Editing a nanobody against ribonuclease VapC

The surface of ribonuclease VapC that this nanobody covers is built from helices and adjoining loops, with hydrophobic side chains lying among acidic ones. Every structure and binding outcome here is a computed prediction, not a measurement.

The target: MIIADTNVVSELFKPTPDPRVIAWLENASDVTITAVTVGEIWAGIENLPDGRRKTGLRELAEDLFSEFGAEIQDYDFAAAHIYGQIVSARRRLGRPIGYADAQIASICAANGWPVATRNVKDFTDIGIEVINPWDG

The starting binder: QLQLVETGGGLVKPGGSLRLSCVVSGFTHPFYVLAWVRQAPGKELEWVSDISGYSGSTYYADSVKGRFTISTDNAKNTLYLQMSSLKPEDTAVYYCARRGLGRPGKYDYWGQGTQVTVSS

A model of the two together, with the target as the first chain:
């Protein structure tokens, strides 16, 4: 499978999603997401002022995330072990990785799956395949 | 709650035409694929055709290409399957189903199905 990171998923919440991302998703092999991304999206929605827009985005998120169901990948014990390896290796290269990206990368590595992201640099040199849906 | 309801099935002679409808309610976003999937007696489910809710891109199984046309009417929240040049082997229960983008074969909502019988 391919794990879509937060910026790919967030594209679907924009008023006008980039057509390259939509086309990529329509033609992609089996795609899933992580609980890390679910948490980031919910945090972004809950930070909005109360109103119709917030309510509508909650409904979109509930439906969209339910489609993945049990395939949503947790940051579990196996991923946590790999997390330390990724963070340490990136620090030694002078290119530290952020917490959420490191968790997503660790989940990808634990499964042997690519990550789909706009920010390719955030995932380089950690032993996972990186796909950019905006390239096309 | 998202619901899918098929209508339009029936008995038709070989060479005839029939249009199936699937009324969809409870949609919260356009990022899905709607599909027709059929099951002939004693056989496995067979994908027939699908259409993207957002882009409108359509795809067909080789067995129906050129004879069936999938379409939507967004004003009525309705998916259609126009069937032409029907053959006895098209006899099946036809289901309307939905899946997310990037999730081939992973349908999360199904209608109850409508029977199509092609017979003399």
């Amino acid at each position: 499978m391919i794990i879509a990171d937060t910026n790919v998923v967030s594209e679907l919440f924009k008023p006008t999603p980039d057509p390259r991302v939509i086309a990529w998703l329509e033609n992609a092999s089996d795609v899933t997401i992580t609980a890390v991304t679910v948490g980031e999206i919910w945090a972004g929605i809950e930070n909005l002022p109360d109103g119709r827009r917030k309510t509508g985005l909650r409904e979109l998120a509930e439906d969209l995330f339910s489609e993945f169901g049990a395939e949503i990948q947790d940051y579990d014990f196996a991923a946590a072990h790999i997390y330390g390896q990724i963070v340490s290796a990136r620090r030694r290269l002078g290119r530290p990785i952020g917490y959420a990206d490191a968790q997503i990368a660790s989940i990808c590595a634990a499964n042997g799956w690519p990550v789909a992201t706009r920010n390719v640099k955030d995932f380089t040199d950690i032993g996972i395949e990186v796909i950019n849906p905006w390239d096309g | 709650q998202l619901q899918l309801v098929e209508t339009g099935g029936g008995l038709v002679k070989p060479g005839g035409s029939l249009r199936l409808s699937c009324v969809v309610s409870g949609f919260t976003h356009p990022f899905y694929v709607l599909a027709w999937v059929r099951q002939a007696p004693g056989k496995e489910l067979e994908w027939v055709s699908d259409i993207s809710g957002y882009s409108g891109s359509t795809y067909y199984a080789d067995s129906v290409k050129g004879r069936f046309t999938i379409s939507t009417d967004n004003a009525k929240n309705t998916l259609y399957l126009q069937m032409s040049s029907l053959k006895p082997e098209d006899t099946a229960v036809y289901y309307c189903a939905r899946r997310g983008l990037g999730r081939p074969g992973k349908y999360d909502y199904w209608g109850q199905g409508t029977q199509v019988t092609v017979s003399s």

Residues are numbered sequentially along each chain, without an antibody numbering scheme. Each step edits the parent sequence, the best design so far, and is compared with it.

Do H29I, L101F and G102Y damage binding to the target? They do; predicted binding suffers greatly. In the parent sequence, H29 in CDR1 hydrogen-bonds to target D63 and E67, while in CDR3, L101 rests on target L25 and E26 and G102 pairs with the target's backbone. The variant has no reliable pose, so contacts cannot assign blame, and the edits are dropped.

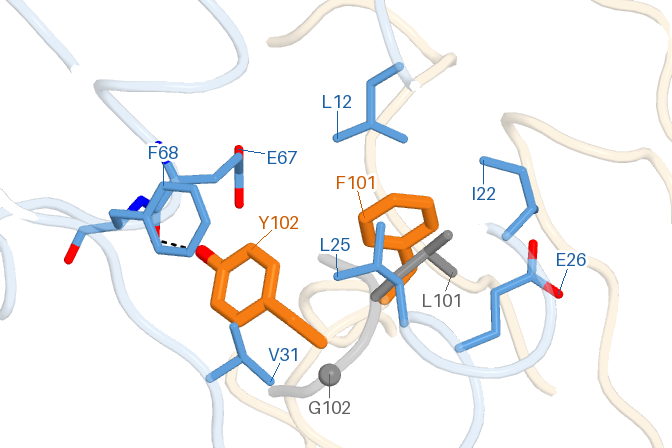
G102Y and L101F near target L25, E26 and V31, with old side chains gray, new ones orange and target residues blue. Here and below, any dashes link polar atoms that lie close in one sampled model; the text counts only contacts that most of the models share.

Do H29F and F31E render the binder less effective? Yes, far less in the prediction, and its placement becomes uncertain. Binder F31 lies against target L12, P17 and I22, a nonpolar patch that probably suits glutamate poorly. Phenylalanine also cannot reproduce the side-chain hydrogen bonds of binder H29.

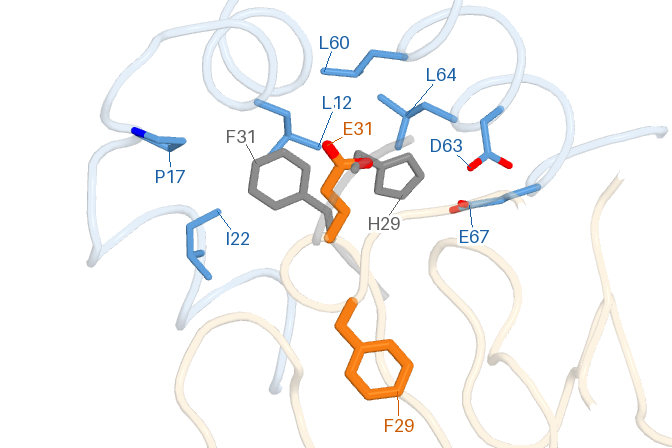
F31E and H29F laid onto the earlier pose, near target L12, I22, D63 and E67.

What would you expect L101F, G102F and P104K to do to binding? They are predicted to strengthen it, and all enter the parent sequence. F101 adds target I22 to leucine's contacts. F102 keeps glycine's backbone pairing, extends it to target D30, and lays a ring against target L12, L25, V31, L64 and F68. K104 trades contact with target S29 for N27 and a backbone hydrogen bond to A28. Burying more hydrophobic surface plausibly helps, though no edit is tested alone.

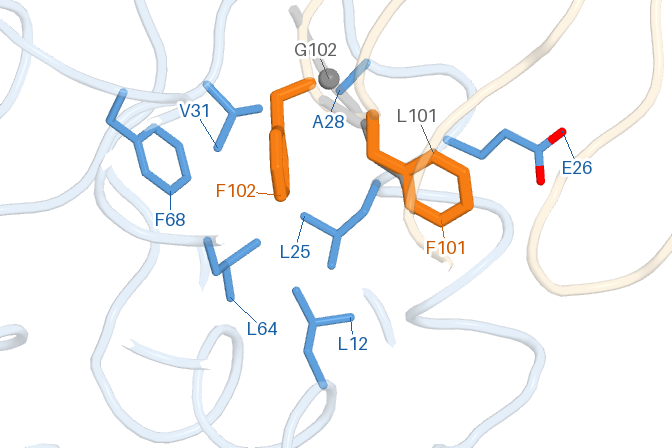
G102F and L101F among target L12, L25, V31, L64 and F68.

Does the S52R, R103S variant weaken or strengthen the association? It weakens it in the model. R52 touches target E26 without serine's hydrogen bond. S103 gives up arginine's salt bridge to target E71 and its bonds to the backbone of A28 and V31, and the pose shifts. Either edit could be responsible, and neither is kept.

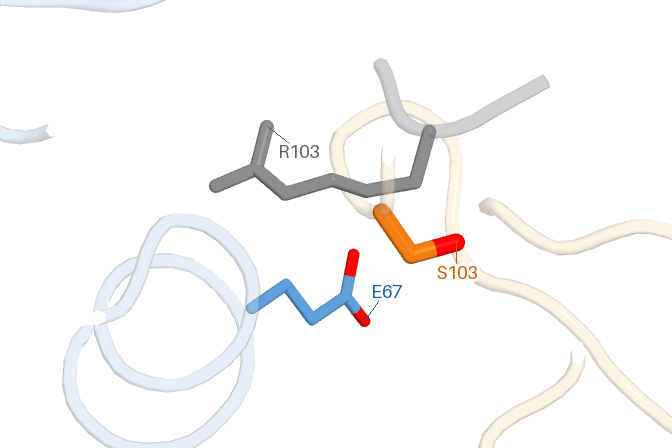
R103S near target E67, with the old binder laid onto the new pose.

Do G53V and G100L damage binding? They don't; predicted binding improves, and both carry forward. Binder G100 only grazes target E67, whereas leucine settles against it, perhaps covering the nonpolar stem of that glutamate. Binder position 53 makes no lasting contact before or after, so any contribution is probably indirect. Elsewhere, binder S55 gains a hydrogen bond to target E26, while F102 loses target L12 and its packing against L25.

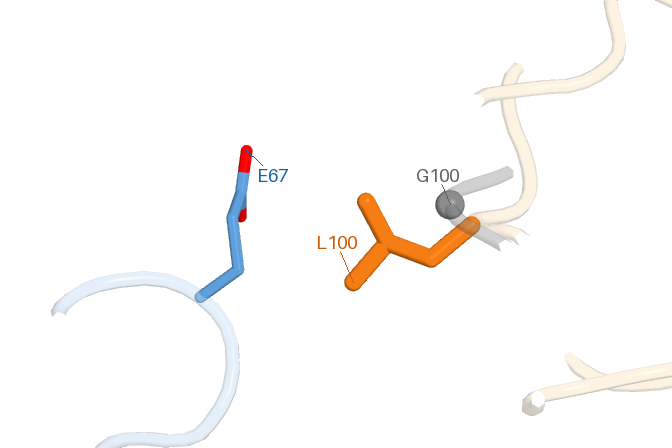
G100L beside target E67.

Do S52M, F101N and F102I make the binder less effective? Yes, predicted binding falls steeply, and no dependable pose emerges. The edits remove a hydroxyl that bonds to target E26 and the rings that cover target I22, L25, V31 and F68. These losses are likely costly, but their shares cannot be separated.

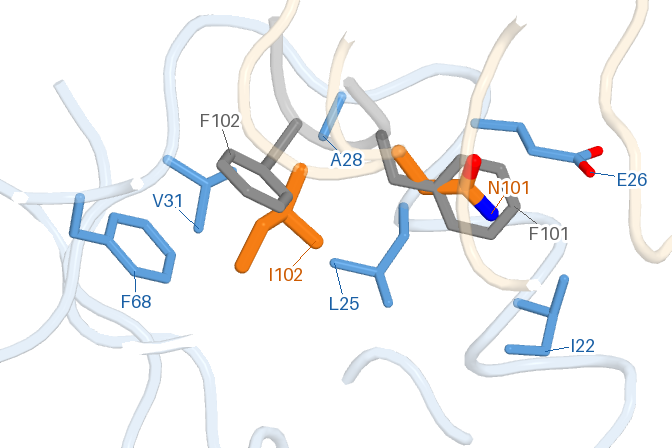
F102I and F101N near target I22, L25, V31 and F68.

What, if anything, should T28S, R98V and R103L do to binding strength? They are expected to weaken it greatly. S28 preserves threonine's hydrogen bond to target D63. V98, however, loses the salt bridge to target E67, and L103 lies against target F68 and E71 with no charge to offer. The missing arginines seem the likeliest cause on so acidic a surface.

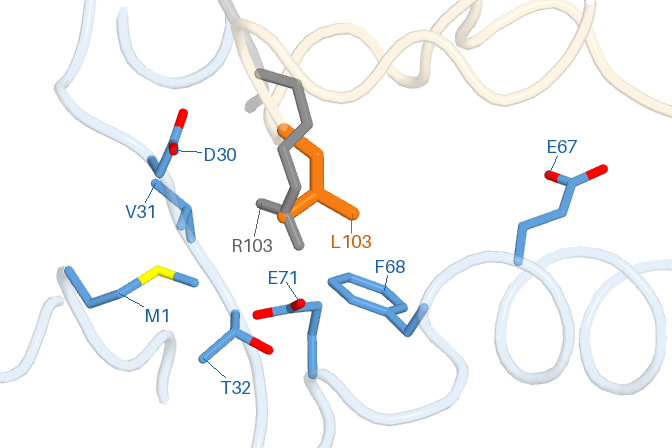
R103L near target V31, E67, F68 and E71.

Do F101W, K104N and K106R weaken or strengthen the association? They weaken the computed association. The larger W101 reaches target L12, but N104 lacks lysine's backbone bond to target A28, and R106 loses the salt bridge to target D30. Keeping a charge does not guarantee keeping its partner.

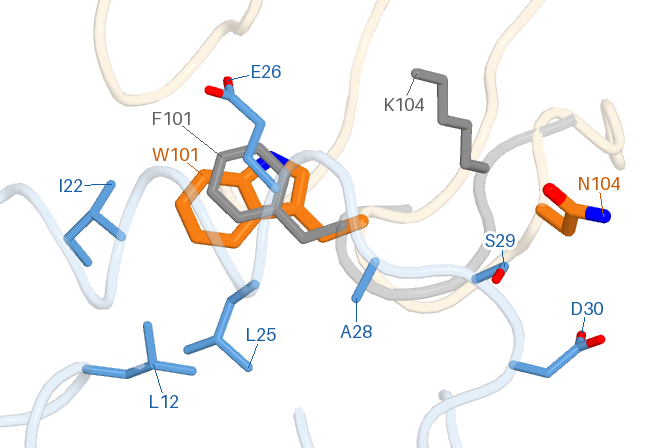
F101W and K104N near target L12, I22, A28 and S29.

Do F31V, R98N and L100Y damage binding? They do; modelled binding suffers badly, and the binder cannot be placed with confidence. In the parent sequence, F31 now meets target L12 and L64, while R98 and L100 both engage target E67. Valine may be too short, asparagine cannot form a salt bridge, and tyrosine may crowd the site.

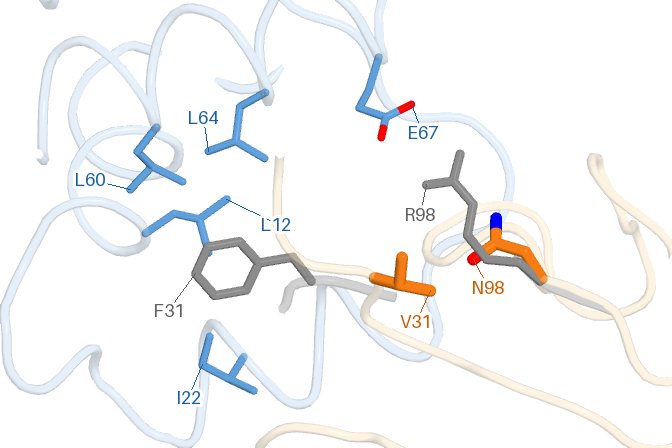
F31V and R98N laid onto the earlier pose, near target L12, L64 and E67.

Do V33T, S57T and F101L render the binder less effective? Yes, according to the prediction. Binder positions 33 and 57 make little or no contact either way. L101 keeps target L25 and E26 but loses I22, and the neighboring binder residues F102 and R103 shed backbone bonds. The ring may therefore help seat the whole loop.

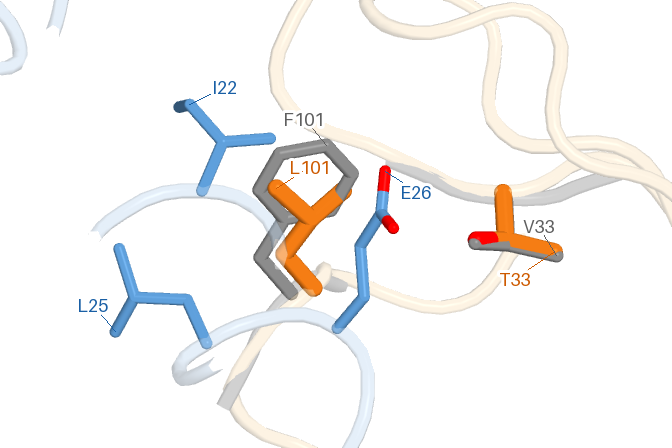
F101L and V33T near target I22, L25 and E26.

What would you expect from H29K, S52P and F102N? The prediction is weaker binding. K29 only brushes target D63, where histidine also contacts L64 and bonds to E67, so a positive charge alone seems insufficient. P52 cannot donate serine's hydrogen bond to target E26. N102 still touches target F68 but loses its packing against V31 and its backbone bond to L25.

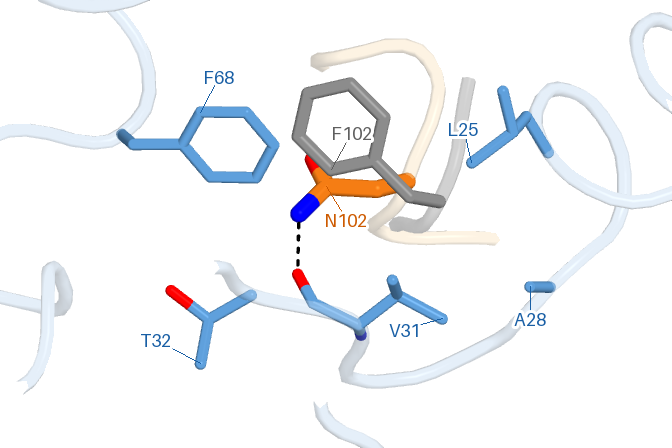
F102N near target L25, V31 and F68.

Does the Y54H, R99I, K106R variant weaken or strengthen the association? It is predicted to weaken it. Binder Y54 covers target P17 and I22, while the smaller, more polar histidine scarcely reaches I22. I99 loses arginine's bond to the backbone of target E26, and R106 again fails to pair with target D30. Any of these could contribute.

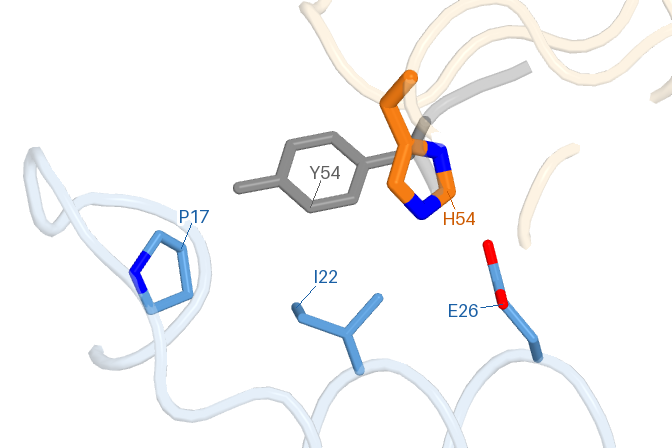
Y54H near target P17, I22 and E26.

Do H29Y and F101L damage binding? They do, and the predicted loss is large. Y29 rests on target L60, D63 and E67 but lacks histidine's hydrogen bond to E67. L101 again lets go of target I22, and the same backbone bonds from binder F102 and R103 disappear, supporting the idea that the ring steadies this loop.

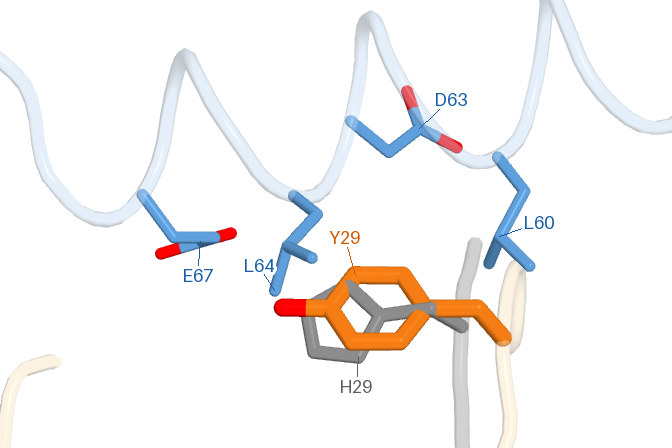
H29Y near target L60, D63, L64 and E67.

Do Y54F and F101T leave the binder less effective? Yes, much less in the model. F54 retains tyrosine's contacts with target P17 and I22, which directs suspicion toward T101. This small, polar residue misses target I22, while binder R99 and F102 lose bonds to the target's backbone. The parent sequence stands.

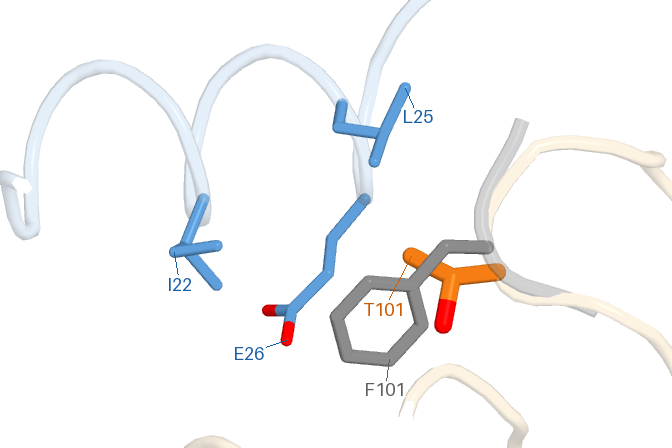
F101T near target I22, L25 and E26.

What should V33I, Y54L and S57T do to binding strength? They are predicted to raise it, and all are kept. I33 reaches target E26, which valine does not steadily touch in the parent sequence. L54 holds target I22 but gives up P17, and T57, like serine, merely skims target E26. Binder F31 also gains target L60. The added packing may help, though the contacts do not clearly explain the gain.

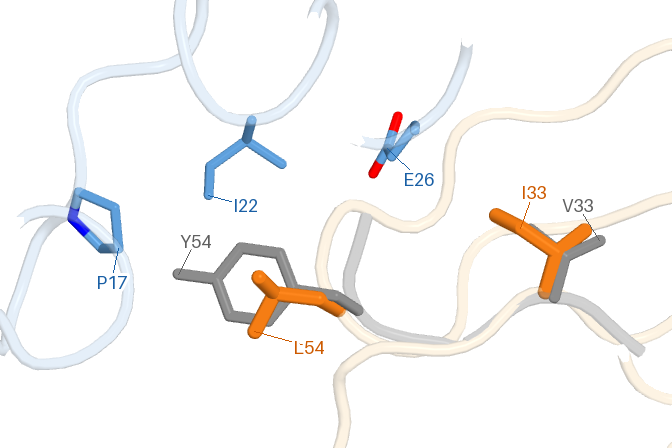
Y54L and V33I near target P17, I22 and E26.

This variant is the best overall, predicted to bind far better than the start, with a confidently modelled interface. It carries V33I, G53V, Y54L, S57T, G100L, L101F, G102F and P104K.

The final binder: QLQLVETGGGLVKPGGSLRLSCVVSGFTHPFYILAWVRQAPGKELEWVSDISVLSGTTYYADSVKGRFTISTDNAKNTLYLQMSSLKPEDTAVYYCARRLFFRKGKYDYWGQGTQVTVSS

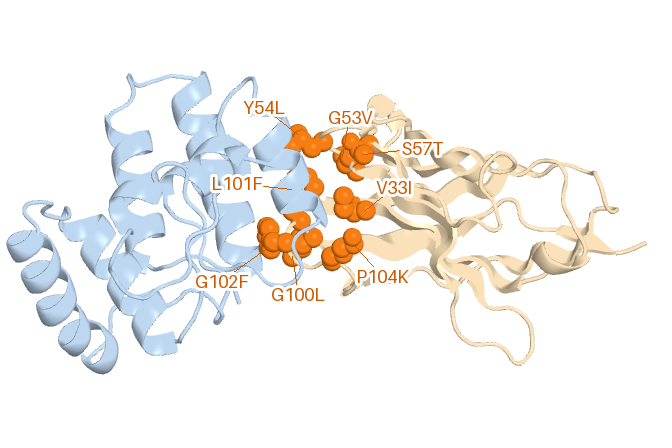
The final complex, with the target pale blue, the binder pale orange and side chains that differ from the start as orange spheres.

So what does this target want from a binder? The predictions favor phenylalanines at binder positions 101 and 102, covering target I22, L25, V31, L64 and F68, in a CDR3 whose backbone pairs with target L25, A28, D30 and V31. They favor further hydrophobic packing from binder F31, I33, L54 and L100, and position 54 need not be aromatic.

Around that core, they favor partners for the target's acids: binder R98, R103 and K106 for E67, E71 and D30 respectively, with hydrogen bonds from binder T28 to D63, H29 to E67, and S52 and S55 to E26. They disfavor shrinking the CDR3 rings, putting a charged or small residue at binder position 31, replacing H29 or S52, and disturbing the salt bridges, even with K106R. Because the edits always come in groups, each preference for a single position remains an inference.